The binder covers a patch of a phage head-tail adapter protein from a Chloroflexota bacterium. One side of the patch is a helix near the N terminus, rich in methionine and tyrosine. Beside it lie several strands, with adjoining loops and a short helical stretch that offer a mix of polar, charged and hydrophobic side chains.

Target sequence: MKSGMRLYIKKMIRTYGQSVKRKKRVKHEDNGEVYYTYTDEEPVRGQFSQLTALDQAVNRWGVPVEADYIGTFLPGTEIYEGDLLYIDNAWYEVVNIMYRRTSGEVDYIEVLLRKRK

Starting binder, a nanobody (VHH): QVQLVESGGGLVQAGGSLKVSCAASGRTFPFNYMAWFRQAPGKEREFVSGINLLRDAYYADSVKGRFTISRDNTKNTVSLQMDSLKPEDTAVYYCAAVALPLFSVSRPEEYGYWGQGTQVTVSS

Predicted complex (target, then binder):
Amino acid sequence: MKSGMRLYIKKMIRTYGQSVKRKKRVKHEDNGEVYYTYTDEEPVRGQFSQLTALDQAVNRWGVPVEADYIGTFLPGTEIYEGDLLYIDNAWYEVVNIMYRRTSGEVDYIEVLLRKRK
Amino acid sequence: QVQLVESGGGLVQAGGSLKVSCAASGRTFPFNYMAWFRQAPGKEREFVSGINLLRDAYYADSVKGRFTISRDNTKNTVSLQMDSLKPEDTAVYYCAAVALPLFSVSRPEEYGYWGQGTQVTVSS
């Protein structure tokens, strides 16, 4: 009937998640030129885990991933590729997003994060 | 580098009890899922028990009521208390872990971290 995964993710983020600063990337097109700016910092809550090569070997992404963290968010969270998250005293860029499902509905959002250089 | 190290295996008489433990070294973040698998000679590795970050526990039918899994998220350890042991429980017991949420707790390919195993032998 109803996936237990969504309930688990909700409780897990409530218990082990954290709120982090987030800047949304905003695309601008002016006279054929494309450039980006970022919004003011706003909080976003998720659970964040460092990635290792062993995690990538079992991974759900199908390719080697050059990412330093994975983030787990509730469905409906506004988080997009190019957004910046402040984790462990550094800014990280969202470089990939997956919408995970067990029964047709999105149970959670999973993002790959790479340290900004 | 993260390593999983099992301990507590050994020889025990049927009907006895044994506790196996597994500690992760090299990382302080808790794993999302931790589990025990076992493999008897000539058999495939099989799921025994698993536990998620919220301590919801999962058991193979063959061990329900006899085995109890627990975890300490501060030390990033998992333990398996095995009571009412039977000769059929004889196997190498492997600790496994993963940092990601799992859809299927019982599939060994879902786990990225593995220990070297500890032998549990139950004599008649």

Residues are numbered sequentially along each chain, not by an antibody scheme. Every structure and binding outcome described here is computed rather than measured.

At the outset, the nanobody's CDR2 loop lies against the N-terminal helix, CDR1 touches the target's Tyr8 and Gln50, and CDR3 spans from the target's Met5 and Tyr108 to its Asp55 and Arg60. Each trial mutates the template, meaning the best design so far, and is compared with it. Mutations are always in the binder.

Trial 1 makes L53M in CDR2 and F103L in CDR3, which together are predicted to boost binding. Met53 keeps leucine's packing against the target's Met12 and Tyr16 but drops a backbone hydrogen bond to Tyr16, and the binder's Leu54 also loses touch with that tyrosine. Leu103 meets the target's Arg100, whereas phenylalanine lay against Met5, Thr102 and Tyr108. These contacts do not readily explain the gain. Both mutations enter the template.

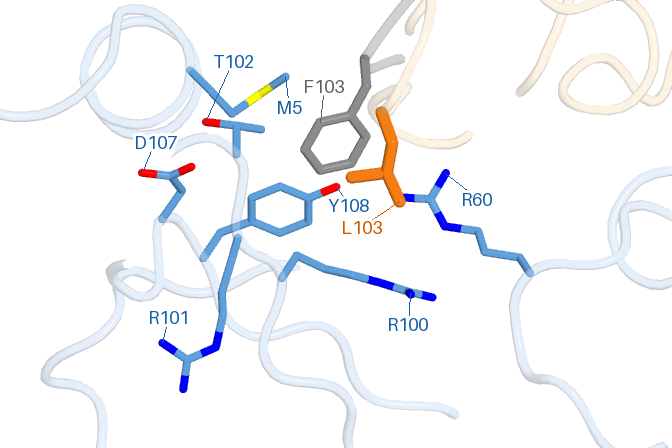
F103L near the target's Met5, Arg100 and Tyr108, with the old side chain gray, the new one orange and target residues blue. These views use one predicted model apiece and draw its polar contacts as dashes; only those that persist from model to model count as bonds in the text.

With Y33I and P101M in place in trial 2, predicted binding is far weaker than for the template, and no reliable pose emerges. In the template, Tyr33 of CDR1 rests on the target's Tyr8, while Pro101 of CDR3 packs against the target's Ile9 and Tyr108 and hydrogen-bonds to Arg60 through its backbone. Isoleucine lacks the flat ring, and methionine may be too long for proline's place. Neither is kept.

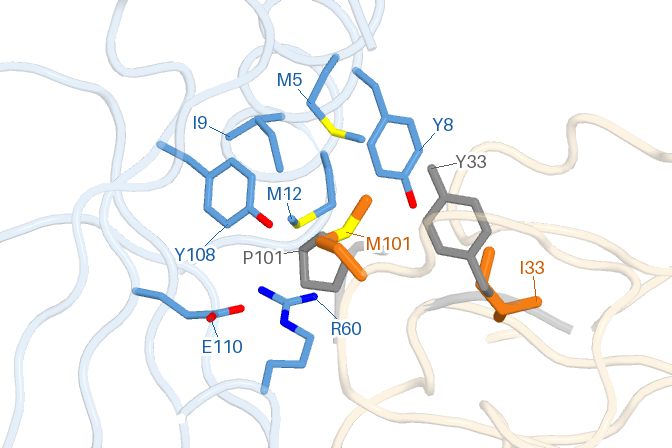
P101M and Y33I with the target's Tyr8, Ile9, Arg60 and Tyr108.

Where L54M, L100A and P101T are made in trial 3, predicted affinity climbs. The binder's Met54 retains the target's Tyr8, Lys11 and Met12 and extends to Thr15 and Tyr16, suggesting that a long, flexible side chain suits this helix face. Ala100 gives up the target's Ile70 but stays against Arg60. Thr101 trades proline's Ile9 and Arg60 contacts for packing on the target's Met5 and a backbone hydrogen bond to Tyr108, against which it still packs.

Elsewhere, the binder's Arg27 and Ala99 gain hydrogen bonds to the target's Gln50 and Asp55, respectively, and Leu103 reaches the target's Tyr108. The credit cannot be divided, and all three mutations join the template.

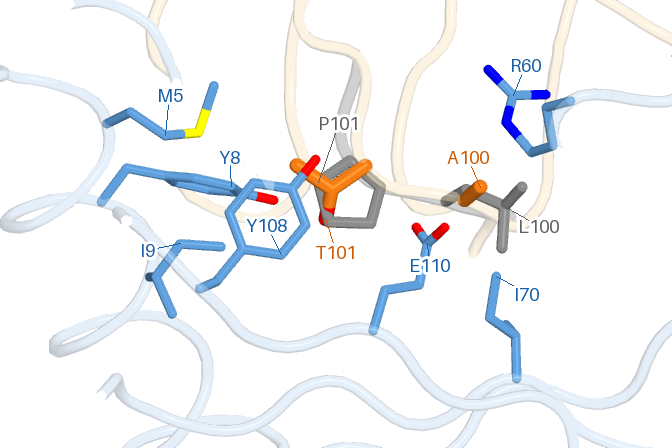
P101T and L100A with the target's Met5, Arg60, Ile70 and Tyr108.

In trial 4, R27Y, M54I, A100E and L103A are predicted to reduce binding sharply, leaving the pose uncertain. The set removes the arginine that bonds to the target's Gln50 backbone, shortens the side chains lying on the target's helix and Tyr108, and adds a charge beside its Arg60. Glutamate might be expected to suit that arginine, but any benefit is hidden among the other changes. The template stands.

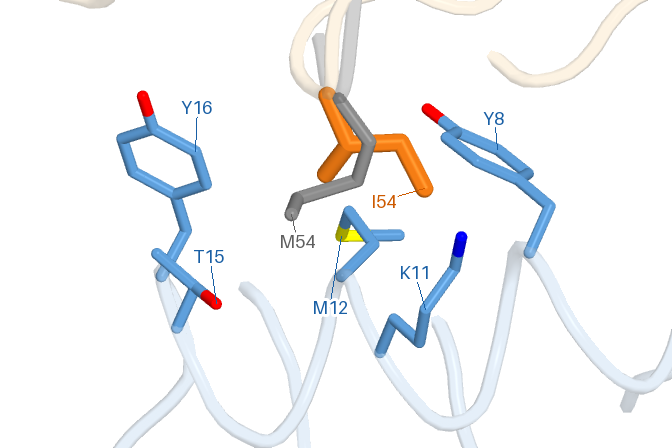
M54I, laid onto the template's pose, with the target's Tyr8, Met12 and Tyr16.

With Y33F and E110Q in trial 5, modelled binding is much weaker than for the template. Phe33 fails to hold tyrosine's contact with the target's Tyr8. The binder's Glu110 in CDR3 forms a salt bridge with the target's Arg60, which neutral glutamine only grazes. The backbone bond from the binder's Ala99 to the target's Asp55 disappears too. Even conservative mutations can apparently loosen separate parts of an interface, and the pair is dropped.

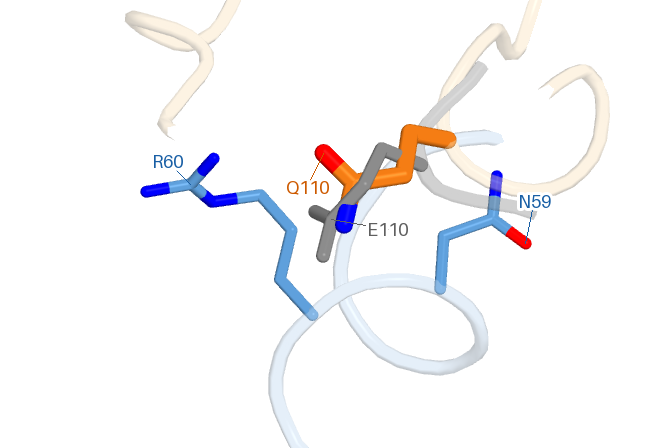
E110Q beside the target's Asn59 and Arg60.

Where trial 6 introduces R27E and F29G into CDR1, computed affinity falls steeply. Glu27 makes no lasting contact, as fits the loss of a donor for the backbone carbonyl of the target's Gln50. Phe29 only brushes the target's Gln47 to Ser49, and glycine only brushes Gln50, but the ring may help to shape the loop. The binder's Tyr33 leaves the target's Tyr8, while its Tyr113 gains packing on Thr52. Neither mutation is retained.

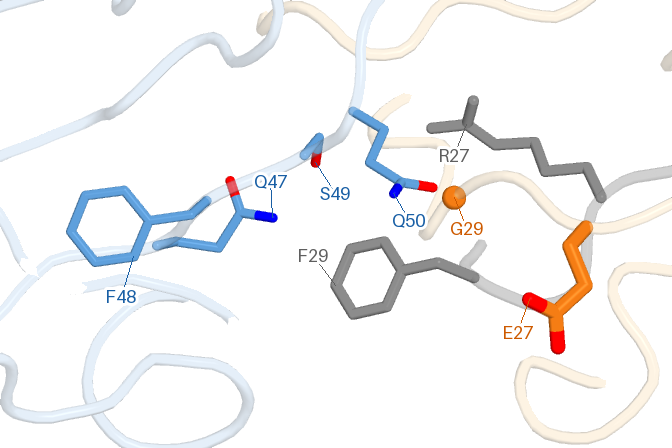
F29G and R27E along the target's Gln47 to Gln50.

Trial 7 combines P30I, Y33R and Y111K, which are predicted to reduce binding greatly. The binder adopts a different pose. Ile30 still packs on the target's Tyr16, as proline does, but position 33 abandons the target's Tyr8 for a salt bridge with Asp55. The faint contact at binder position 111 moves from the target's Val58 to Thr52. A new salt bridge need not improve a design, and the template is unchanged.

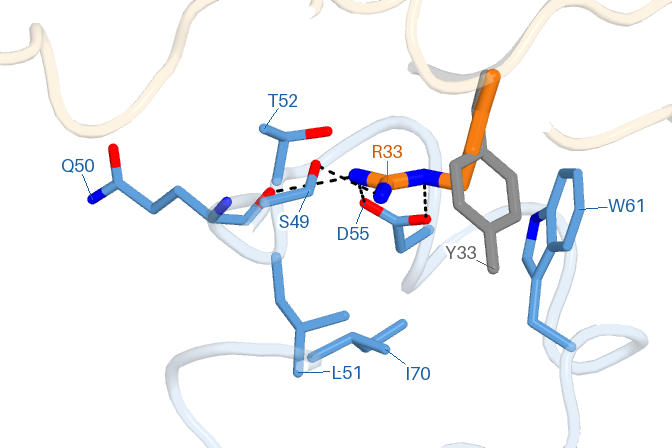
Y33R with the target's Thr52 and Asp55, the old binder laid onto the new pose.

With N52Y and E110N in trial 8, binding is predicted to be far weaker than for the template, with no dependable pose. A bulky ring replaces the small CDR2 asparagine that sits against the target's Tyr8, and a short, neutral amide replaces the glutamate paired with the target's Arg60. Crowding or lost reach could be responsible. Both are discarded.

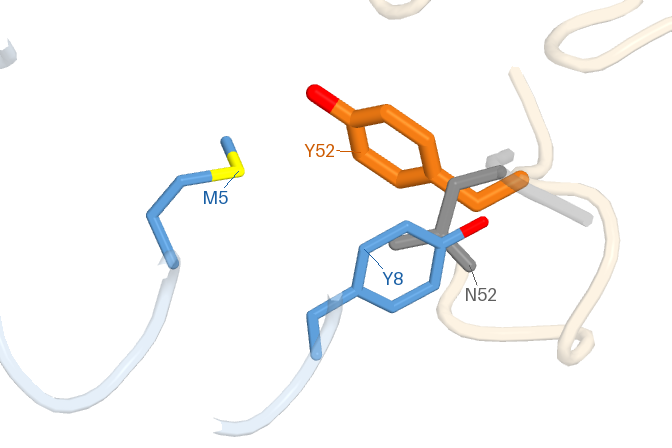
N52Y near the target's Met5 and Tyr8.

Where V98Y, L103Y and Y113W are made in trial 9, predicted affinity plunges and the binder cannot be placed with confidence. All three enlarge CDR3 side chains: Val98 at the edge of the target's Asp55, Leu103 against the target's Arg100 and Tyr108, and Tyr113, which hydrogen-bonds to the target's Thr52 and Asp55. The combined bulk may not fit, and tryptophan also lacks tyrosine's hydroxyl. None is adopted.

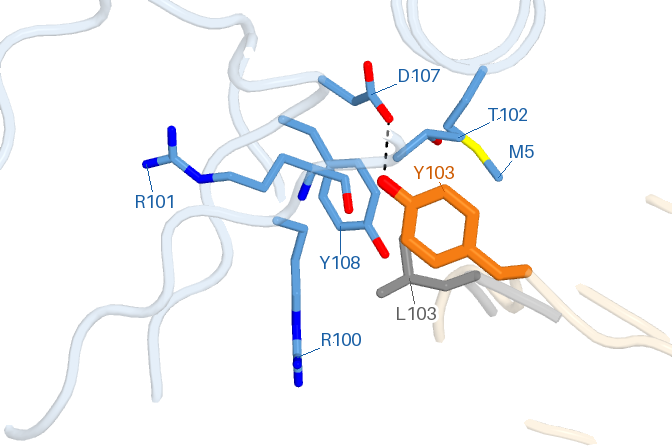
L103Y among the target's Met5, Arg100 and Tyr108.

In trial 10, Y33G and G112N are predicted to reduce binding. Gly33 has no side chain to offer the target's Tyr8. In CDR3, Asn112 merely skims the target's Asp55, much as glycine skims Leu54 and Val58, and the binder's Ala99 loses its backbone bond to Asp55. Nothing evident makes up for these losses, and the template stays.

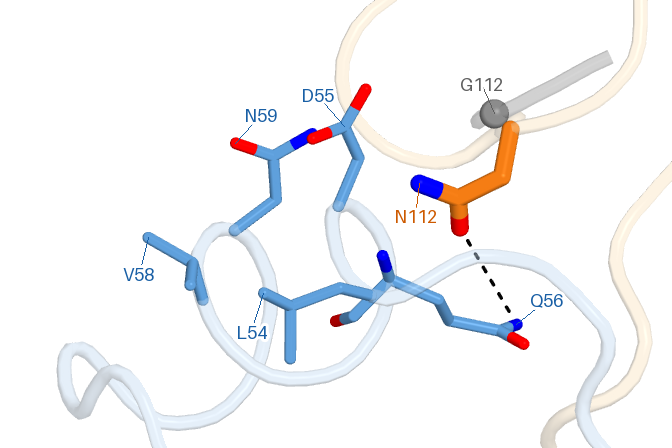
G112N near the target's Leu54, Asp55 and Val58.

With M53F, A99R, L102Q and Y111V in trial 11, expected binding is much weaker than for the template, and the pose is unresolved. Met53 lies against the target's Met12 and Tyr16 and makes a backbone bond to Tyr8, an arrangement that a rigid ring might disturb. Arginine adds bulk where the binder's Ala99 brings its backbone up to the target's Asp55. The binder's Leu102 and Tyr111 touch the target only lightly. The set is rejected with no single cause identified.

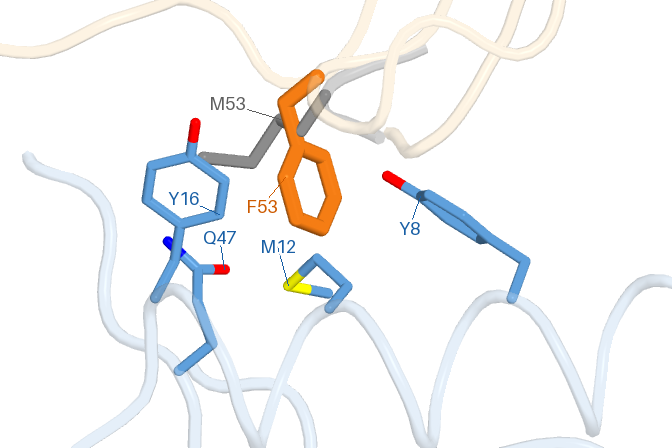
M53F, laid onto the template's pose, with the target's Tyr8, Met12 and Tyr16.

Where trial 12 makes F29L, N32W, N52L and L103Q, modelled affinity drops far and no convincing pose is found. The template's Asn32 hydrogen-bonds to the target's Gln47 and Ser49, a role that tryptophan is unlikely to fill. The other mutations remove the ring at position 29, the amide beside the target's Tyr8 and the hydrophobic side chain against its Tyr108. None is carried forward.

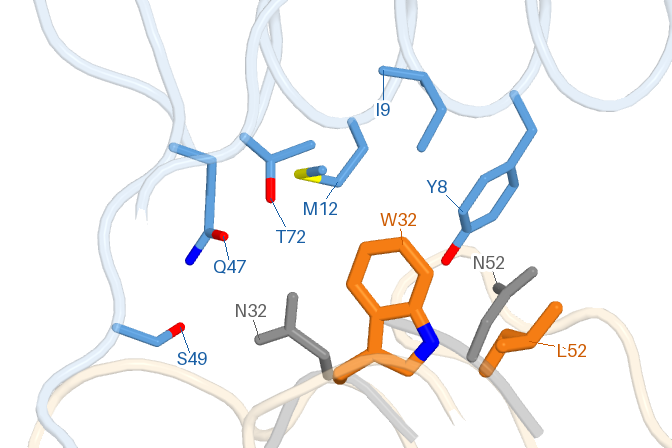
N32W and N52L with the target's Tyr8, Gln47 and Ser49.

In trial 13, F29Y, R55G, V98S and E110Q are predicted to boost binding. Where phenylalanine made only glancing contact, Tyr29 hydrogen-bonds to the target's Gln47 and Tyr16 backbone and packs on Ser49. The added hydroxyl plausibly ties the ring between helix and strand. The binder's Arg27 and Ala99 also gain hydrogen bonds to the target's Ser49.

Binder position 55 has no persistent contact before or after, and Ser98 remains marginal. Gln110 exchanges the salt bridge for a backbone hydrogen bond to the target's Arg60. Since E110Q also appears in trial 5, its effect may depend on the accompanying mutations, and the salt bridge seems dispensable here. All four pass into the template.

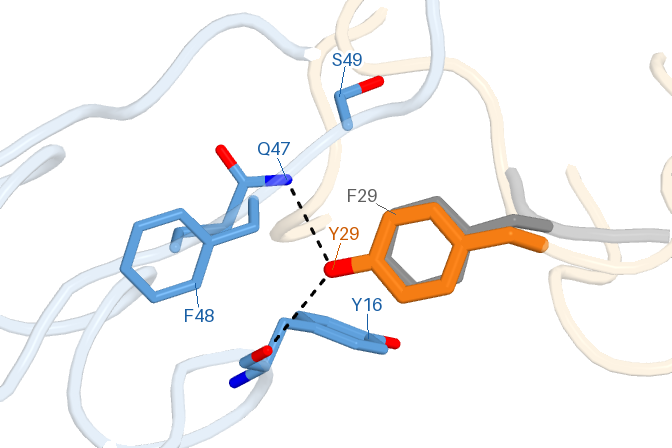
F29Y with the target's Tyr16, Gln47 and Ser49.

With Y33F, N52Y and Y113V in trial 14, predicted binding is far weaker than for the template. Phe33 again loses the target's Tyr8, though Tyr52 keeps asparagine's contact with it. Val113 touches the target's Thr52 but forfeits tyrosine's hydrogen bonds and its packing on the target's Leu54 and Asp55. The binder's Tyr29 leaves its partners for the target's Tyr69, and new contacts from the binder's Val2 and Thr28 apparently fail to compensate. The template is kept.

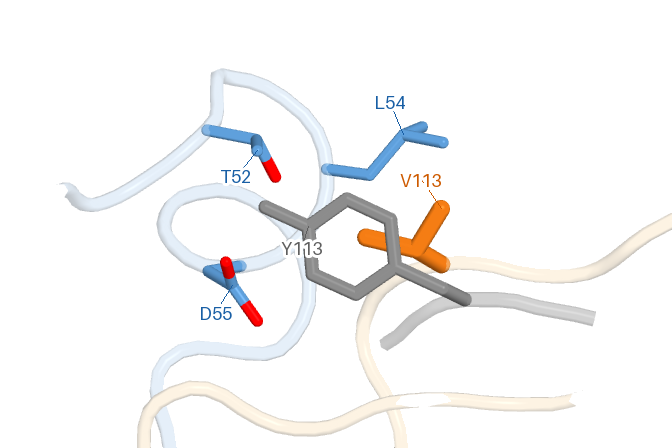
Y113V beside the target's Thr52, Leu54 and Asp55.

Where Y33D and Y113L are made in trial 15, predicted affinity is roughly preserved. Asp33 scarcely reaches the target's Tyr8, and Leu113 keeps the packing on the target's Leu54 without the hydrogen bonds to Thr52 and Asp55. The binder's Thr101 leaves the target's Met5 and shows a backbone bond to Tyr108. The contacts do not explain this tolerance well, but it shows that neither tyrosine is indispensable in the models. With no gain, the template stays.

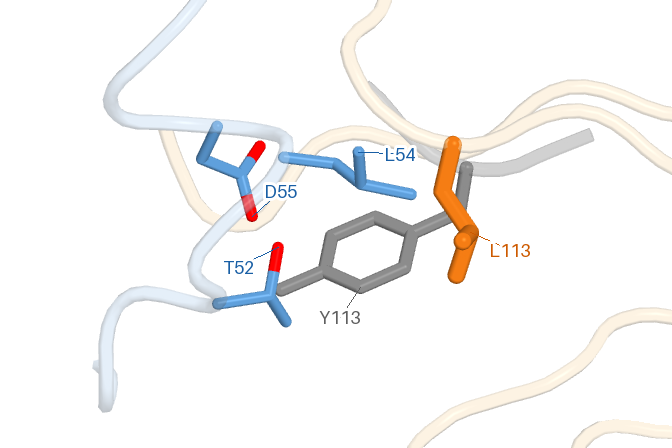
Y113L beside the target's Thr52, Leu54 and Asp55.

In trial 16, R27L, Y29R, S98D and G112N are predicted to reduce binding severely, with no trustworthy pose. Leucine cannot reproduce Arg27's side-chain hydrogen bonds at the target's Ser49 and Gln50, and arginine lacks the ring that Tyr29 lays on Ser49. Asp98 brings a negative charge near the target's Asp55, while position 112 starts with only slight contact. Any of these could contribute, and none is kept.

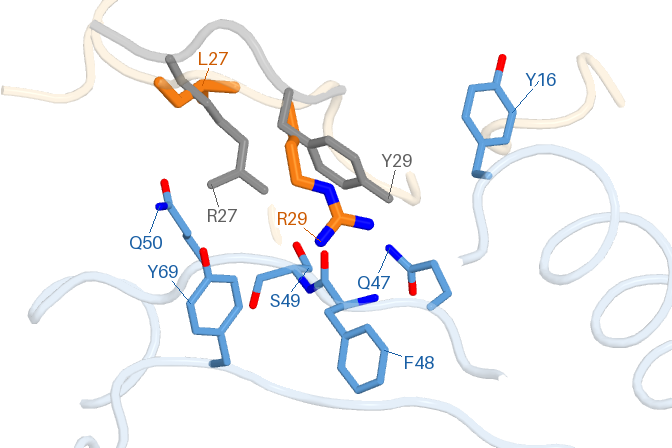
Y29R and R27L, laid onto the template's pose, with the target's Tyr16, Gln47, Ser49 and Gln50.

With R27K, D56F and A100R in trial 17, computed binding is much weaker than for the template, and the pose is indeterminate. Lysine retains Arg27's charge but lacks its broad hydrogen-bonding group. Phe56 puts a ring where CDR2 only grazes the target's Tyr8. A100R places a long, positive side chain beside the target's Arg60, which may cause repulsion or crowding. These mutations are set aside.

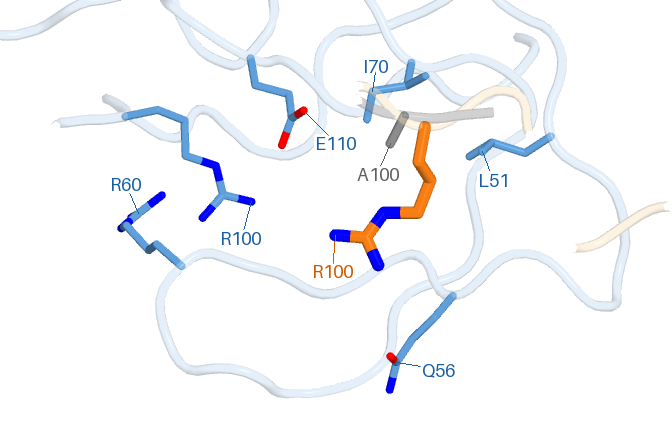
A100R near the target's Arg60, Ile70 and Glu110.

The best design overall comes from trial 13. It carries F29Y, L53M, L54M, R55G, V98S, L100A, P101T, F103L and E110Q, has a confidently modelled interface, and is predicted to bind far better than the starting nanobody.

Final sequence: QVQLVESGGGLVQAGGSLKVSCAASGRTYPFNYMAWFRQAPGKEREFVSGINMMGDAYYADSVKGRFTISRDNTKNTVSLQMDSLKPEDTAVYYCAASAATLLSVSRPEQYGYWGQGTQVTVSS

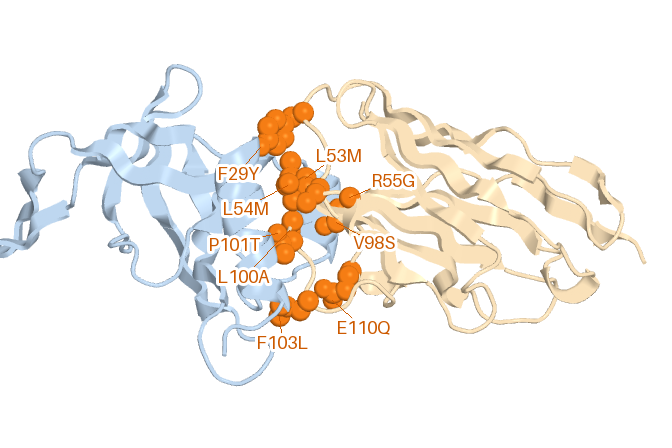
The final complex, with the target pale blue, the binder pale orange and side chains that differ from the start as orange spheres.

Against this target, the predictions favor flexible hydrophobic side chains on the helix face from Tyr8 to Tyr16, supplied by methionines at binder positions 53 and 54. The target's Gln47 to Gln50 strand suits hydrogen-bonding partners, namely the binder's Arg27, Tyr29 and Asn32. In CDR3, the models favor alanine at 99, whose backbone bonds to the target's Ser49 and Asp55, alanine at 100 against its Arg60, and the modestly sized Thr101 and Leu103 against its Tyr108. Tyrosines at binder positions 33 and 113 are sensible defaults, although the pairing of aspartate and leucine does about as well.

The predictions argue against replacing the binder's Arg27, loading CDR3 with large aromatics or arginines, and putting a bulkier residue at position 52. Because every trial combines mutations, these preferences are inferences from groups of changes and remain to be tested singly.